# A minibinder on the strands and loops of immunity protein 53

The surface covered by this binder combined a stretch of β-strands, bearing acidic and hydrophobic side chains, with neighbouring loops rich in aromatic residues. It belonged to immunity protein 53 of a polymorphic toxin system from Actinomycetes, possibly one domain of the full protein.

Target sequence: MMDRVIDLDRAAAEIVARAAVWTEVGLGVSPVTWRDGRTAWPYRLENDRALITDPDSLGLRVHGPDGEAELVLVLYRGGWADLDLLIADEIVVEVATVETPDAFGAFLDAVMTRFLGAPSESGTITP

Starting 92-residue helical binder: MIIKYLKARIEKTKDKDTKEGYEEILEVVEEIPEKALEELEELIGGFILRQISGMDEEGYNRALSLLEALASGEMSAEEVRERAEEIRRRSR

Predicted structure:
Amino acid sequence: MMDRVIDLDRAAAEIVARAAVWTEVGLGVSPVTWRDGRTAWPYRLENDRALITDPDSLGLRVHGPDGEAELVLVLYRGGWADLDLLIADEIVVEVATVETPDAFGAFLDAVMTRFLGAPSESGTITP
Amino acid sequence: MIIKYLKARIEKTKDKDTKEGYEEILEVVEEIPEKALEELEELIGGFILRQISGMDEEGYNRALSLLEALASGEMSAEEVRERAEEIRRRSR
């Protein structure tokens, strides 16, 4: 049972506030996805927040301008985010502590800077 | 590629459902002959990773189906690639 650390609706607002800018610079931003904490795996993620009674995670998927790179982020209500950065045949797997909507906004900005500025030298990135 | 990702996410995630789902995929992938897995990864490794990343049920089930077909010998890596391309065209 996951603690209620971060308000996922307010966290989603941080994405909404930034999505237009991301789209303007050429990124492909998929609709936010929601997981209902009342469902068991395997579950179908929903784009329509109204279908979710008790959200326990939200998801964001962003495609690079050329479609080769991909960012996949899942923010959990318990105050952590799972981040996958797929760049040049490499995947970087991270987890971050994100306990407030403001912290999530800052996290998004940092991650997007990395995603947009990622070097083209594949195989040289280490954890 | 695929094994490294699965092990890293299983180790790092705090979400029980994500961990269990990825453990199921890992069990299938570990049954794939090493050469076949290397061949698949060269052809569509990125596609598979995109399907399983983010714990989307549709992507999870697509990836698992393809990986099980390779593990069982029902399909070759090239046949799996052709199936994946068909899925990609249908998904946009």

None of these binders was made or assayed, so all structures and binding effects are predictions. Each candidate was built on and compared with the baseline, the best design so far, and its substitutions were discarded unless it became the new baseline. Substitutions always name binder residues.

## 1. Asp17Lys/Arg50Lys

Asp17, in helix 2, lay against target Trp41; Arg50, in helix 3, formed a salt bridge with target Glu70. The candidate came out about level in the prediction. Lys17 hydrogen-bonded to the target backbone at Gly37 and Thr39, while Lys50 touched Glu70 without the bridge. A gain and a loss may have cancelled.

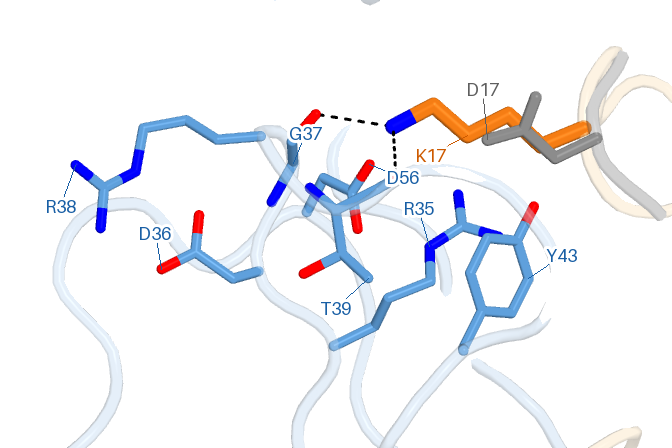
Asp17Lys near target Gly37, Thr39 and Tyr43, with the old side chain gray, the new one orange and target residues blue. Here and below, any dashes link polar atoms that lie close in one sampled model; some don't hold up in repeat predictions, and the text doesn't count them.

## 2. Lys12Arg/Arg50Ala

Lys12, in helix 1, rested on target Val93 and hydrogen-bonded to its backbone; Arg50 engaged target Arg61, Glu68 and Glu70. This pair underperformed in silico. Arg12 lacked the hydrogen bond, Ala50 made no lasting contact, and the binder shifted, perhaps because helix 3 had lost an anchor.

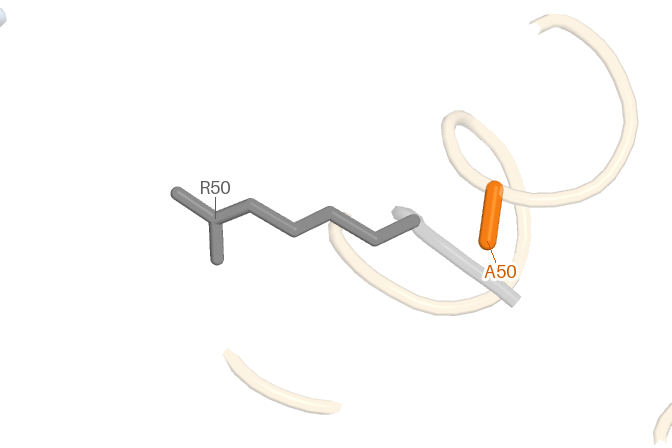
Arg50Ala, with the old binder overlaid on the new pose and no target residue near enough to draw.

## 3. Gly54Arg/Ser72Glu

Loop residue Gly54 grazed target Leu45, Arg61 and Val72, among others; Ser72, in helix 4, had no partner. The substitutions were predicted to destabilize the complex. Neither new side chain found a firm contact, and binder Ser53 lost its hydrogen bond to target Asp84. Arginine may have crowded the loop.

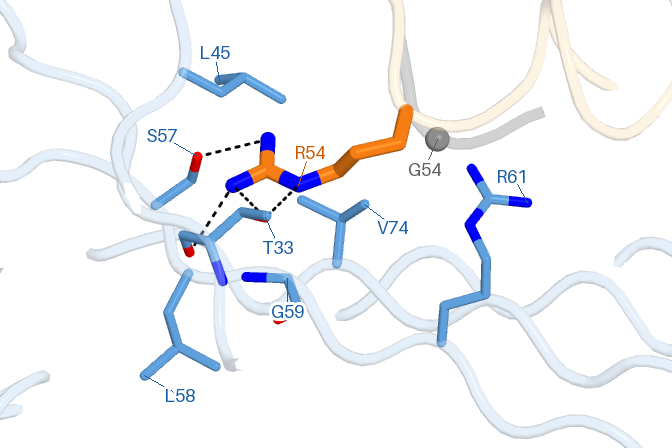
Gly54Arg beside target Leu45, Arg61 and Val74.

## 4. Arg50Thr/Tyr60Leu

Arg50 paired with target Glu70, and Tyr60, in helix 4, leaned on target Trp41. A weaker binder was expected. Leu60 still met Trp41, but Thr50 gave up the salt bridge and the hydrogen bond to target Glu68, probably lacking the necessary reach and charge.

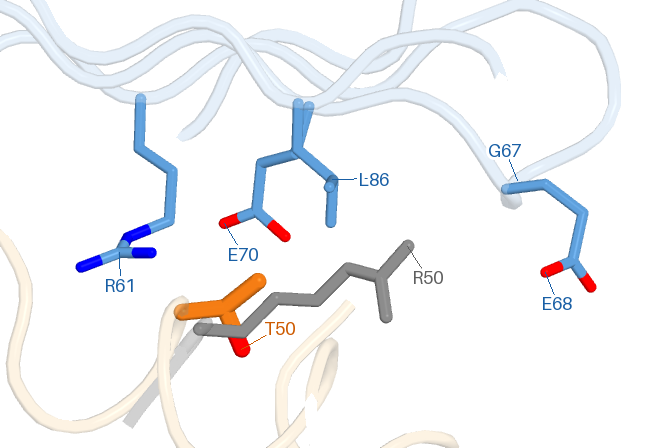
Arg50Thr near target Arg61, Glu68 and Glu70.

## 5. Tyr5Phe/Glu20Lys

Tyr5, in helix 1, covered target Ile91 and Val93 and hydrogen-bonded to target Asp84; Glu20, in helix 2, had no regular partner. The candidate came out ahead in the prediction and became the baseline. Phe5 kept the packing without the hydrogen bond, suggesting that the ring mattered more than the hydroxyl. Lys20 reached target Trp41, whose aromatic face could suit a long, cationic side chain. Either substitution might have supplied the gain.

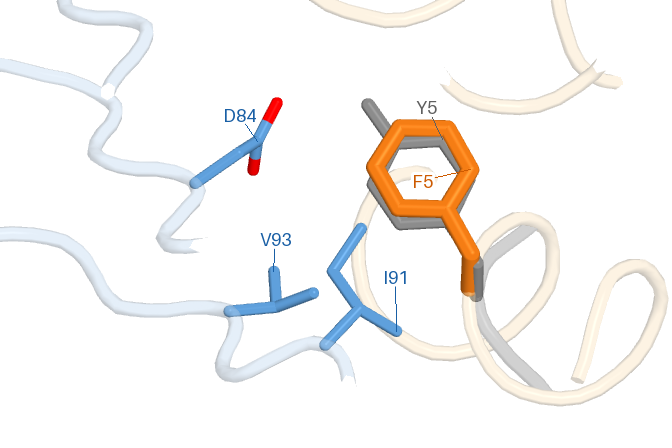
Tyr5Phe against target Asp84, Ile91 and Val93.

## 6. Arg50Ile/Ser53Thr

Arg50 held target Glu70, while loop residue Ser53 hydrogen-bonded to target Arg61 and Asp84. In silico, the candidate underperformed the new baseline. The binder moved, and neither replacement stayed in contact. These β-branched side chains may have fitted the polar site poorly.

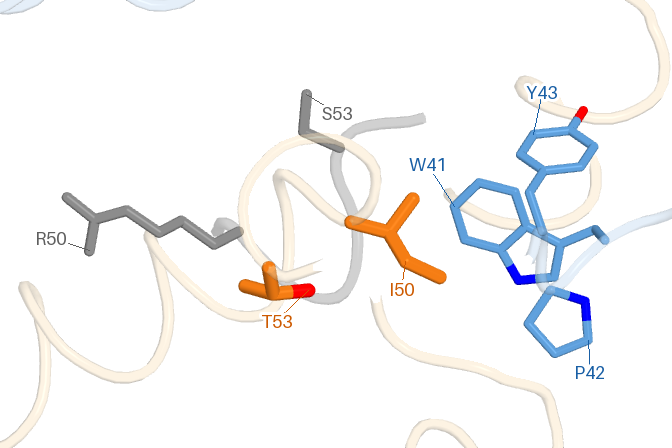
Arg50Ile/Ser53Thr, with the old binder overlaid on the new pose and target Trp41, Pro42 and Tyr43 drawn.

## 7. Phe5Arg/Asp56Trp

Phe5 sat on target Asp84, Ile91 and Val93, and the binder's loop residue Asp56 touched target Leu45. The pair was predicted to destabilize the complex severely. Arg5 gained a salt bridge to Asp84 but left Val93, and Trp56 only brushed the target loop. The binder shifted, losing its hydrogen bonds to target Arg61; the new bridge apparently could not compensate.

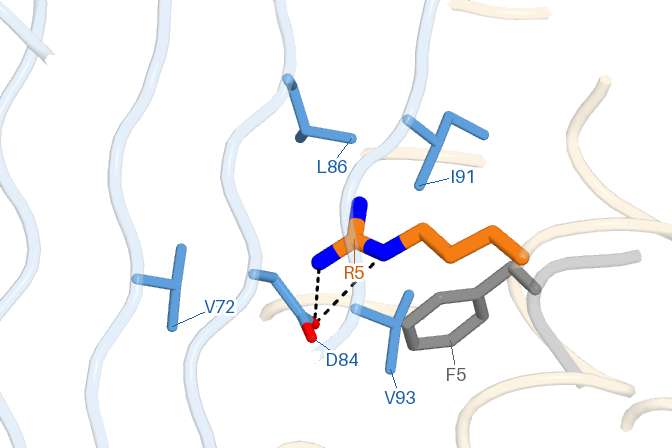
Phe5Arg near target Asp84, Leu86 and Ile91.

## 8. Asp17Lys/Gly46Asp

Asp17 lay against target Trp41 and Tyr43; Gly46, in helix 3, made no stable contact. This candidate was expected to be a stronger binder, and both substitutions entered the baseline. Lys17 hydrogen-bonded to the target backbone at Gly37 and Thr39 and formed a salt bridge with target Asp56, despite the nearby positive charge of target Arg35. The binder's own Asp56 gained contacts along target Tyr43 to Leu45. Since Asp46 only skimmed target Leu86, lysine was the likelier contributor, though it was not tested alone.

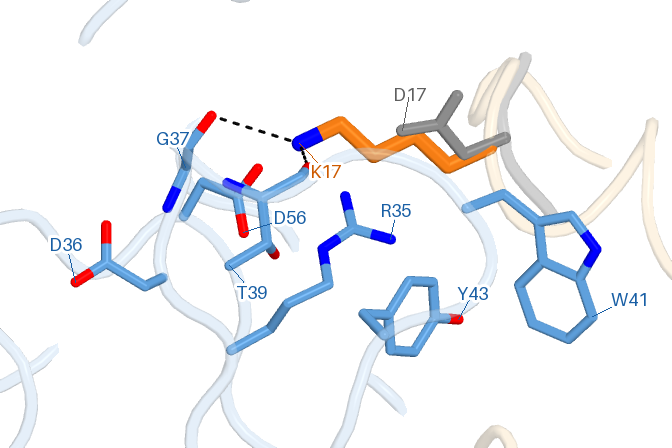
Asp17Lys among target Arg35, Gly37, Thr39 and Asp56.

## 9. Gly21Ala/Arg50Glu

Gly21, in helix 2, was in slight contact with target Trp41; Arg50 bridged to target Glu70. The prediction put this candidate far behind. Ala21 settled against Trp41, but Glu50 placed a negative charge beside Glu70, probably turning attraction into repulsion.

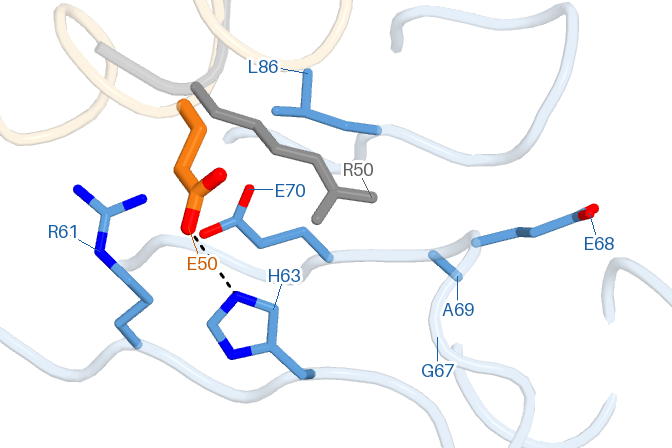
Arg50Glu near target Arg61, Glu68 and Glu70.

## 10. Arg50Gln/Asp56Leu

Besides its salt bridge, Arg50 hydrogen-bonded to the target backbone at Gly67 and Glu68; binder Asp56 did so at target Leu45. A much weaker binder was expected. Gln50 retained only its backbone hydrogen bond to target Arg61, and Leu56 merely rested on Leu45. Losing polar attachments at both sites probably explained the decline.

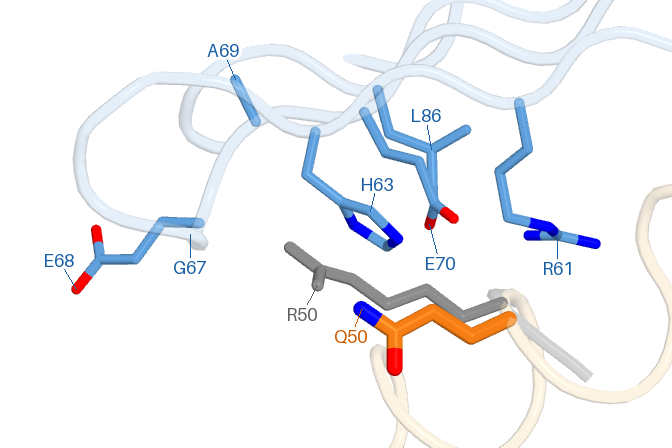
Arg50Gln beside target Arg61, Gly67 and Glu70.

## 11. Thr13Asn/Lys17Trp

Loop residue Thr13 hydrogen-bonded to target Asp82, and Lys17 engaged target Gly37, Thr39 and Asp56. The candidate underperformed badly in silico. Asn13 preserved its hydrogen bond, whereas Trp17 lay on target Trp41 and Tyr43. Aromatic packing seemed a poor exchange for lysine's polar interactions.

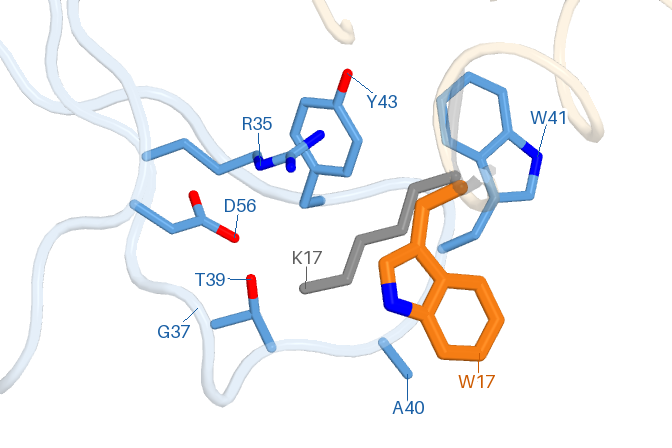
Lys17Trp near target Thr39, Trp41 and Tyr43.

## 12. Phe5Tyr/Lys17Asp

Phe5 covered target Ile91 and Val93, while Lys17 paired with target Asp56. Restoring both starting residues was predicted to destabilize the complex greatly. Tyr5 recovered its hydrogen bond to target Asp84, but Asp17 lost lysine's salt bridge and hydrogen bonds, which plausibly mattered more.

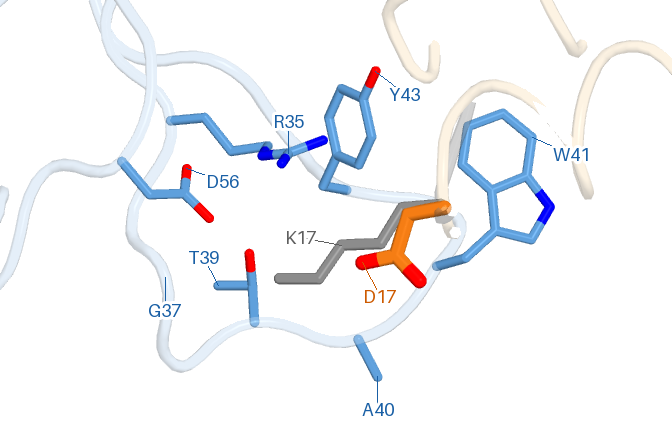
Lys17Asp near target Trp41, Tyr43 and Asp56.

## 13. Glu58Gln/Tyr60Lys

In helix 4, Glu58 hardly reached target Arg44, and Tyr60 leaned on target Trp41. This pair came out far behind in the prediction. Neither replacement held the target, and binder Lys20 also left Trp41. The tyrosine ring may have helped seat the binder around that tryptophan.

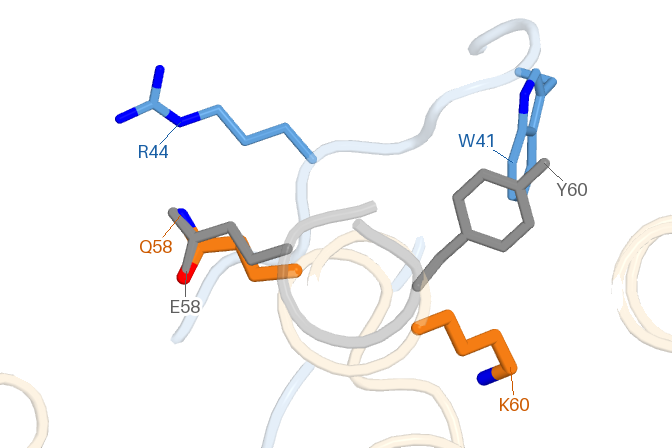
Glu58Gln/Tyr60Lys with target Trp41 and Arg44.

## 14. Arg9Ser/Met55Ala

Arg9, in helix 1, formed salt bridges with target Asp82 and Asp84 and hydrogen bonds to the adjacent backbone; loop residue Met55 touched target Trp41. The candidate was expected to be a far weaker binder. Both short replacements scarcely reached the target. Leaving the aspartates without arginine was probably costly, although the lost methionine packing could also have contributed.

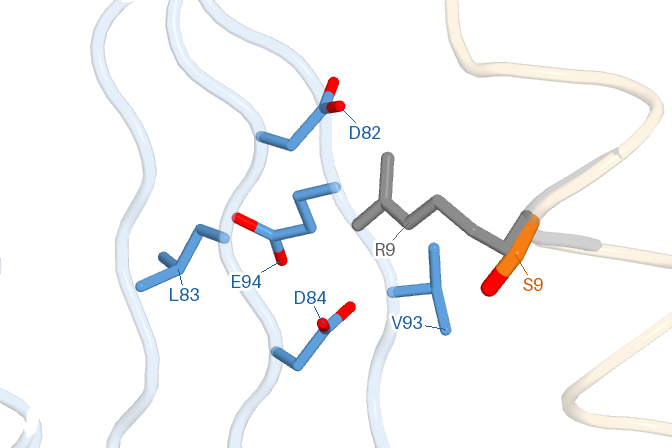
Arg9Ser near target Asp82, Asp84 and Val93.

## 15. Lys12Phe/Gly54Trp

Lys12 held target Val93, and Gly54 lay lightly over the target strands. In silico, the candidate underperformed by a wide margin. Phe12 lost the hold on Val93. Trp54 pressed against target Arg61 and Val72, while binder Ser53 lost contact with both. As with arginine earlier, bulk at position 54 seemed to disturb its neighbour.

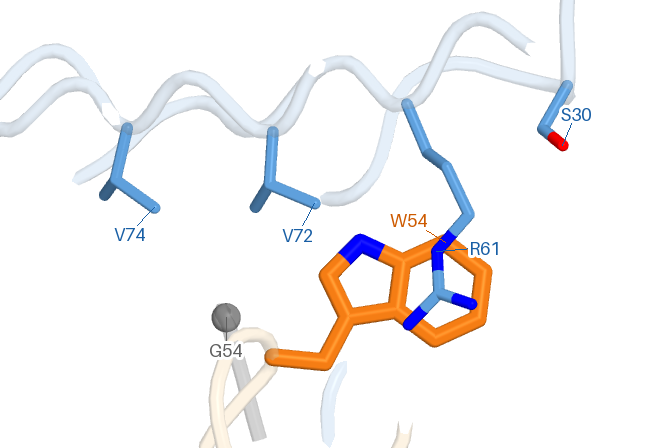
Gly54Trp against target Arg61 and Val72.

## 16. Lys17Asp/Arg50Glu

Lys17 and Arg50 formed salt bridges with target Asp56 and Glu70, respectively. Reversing both charges was predicted to destabilize the complex. Both bridges disappeared, and Glu50 likely repelled Glu70. The contacts did not explain why the decline was smaller than in candidates 9 and 12, which each contained one of these reversals.

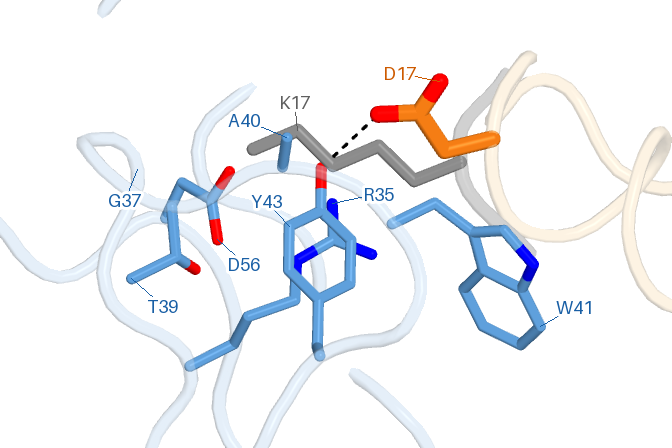
Lys17Asp beside target Arg35, Tyr43 and Asp56.

## 17. Lys12Leu/Arg50Lys

Lys12 touched target Val93 and hydrogen-bonded to its backbone; Arg50 engaged target Gly67, Glu68 and Glu70. The predicted stability was essentially unchanged, so the baseline stayed. Leu12 kept the packing on Val93, suggesting that the hydrogen bond was dispensable. Lys50 still hydrogen-bonded to Glu68, and its length and charge may have sufficed even without a salt bridge.

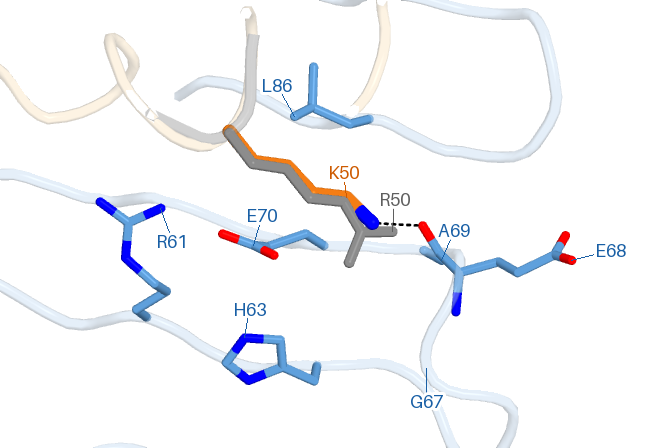
Arg50Lys near target Arg61, Glu68 and Glu70.

## The resulting design

Candidate 8 was the best overall, carrying Tyr5Phe/Asp17Lys/Glu20Lys/Gly46Asp. It came out far ahead of the starting binder in the prediction, with a confidently modelled interface.

Final sequence: MIIKFLKARIEKTKDKKTKKGYEEILEVVEEIPEKALEELEELIGDFILRQISGMDEEGYNRALSLLEALASGEMSAEEVRERAEEIRRRSR

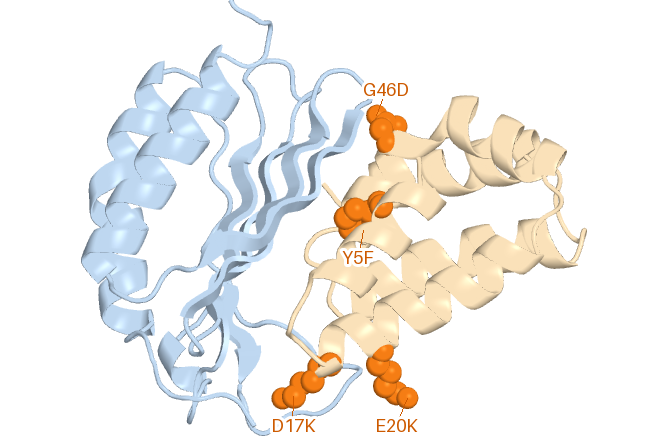
The final complex, with the target pale blue, the binder pale orange and the side chains that differ from the start as orange spheres.

## What the predictions favored

Because substitutions came in pairs, these preferences remained inferences. The predictions favored long, positive binder side chains facing the target's acidic residues: Arg9 at Asp82 and Asp84, Lys17 at Asp56 and the nearby loop backbone, and arginine or lysine at position 50 beside Glu70.

They also favored an aromatic ring at binder position 5 over target Ile91 and Val93, with lysine or leucine at position 12 also covering Val93. Binder Lys20, Met55 and Tyr60 surrounded target Trp41. In the binder's loop, small polar residues suited the surface, with Ser53 meeting target Arg61 and Asp84, and Asp56 meeting the backbone of target Leu45.

The modelled results argued against acidic residues at binder positions 17 and 50, neutral ones at 50, a shortened side chain at 9, and bulky replacements for Gly54 or Asp56.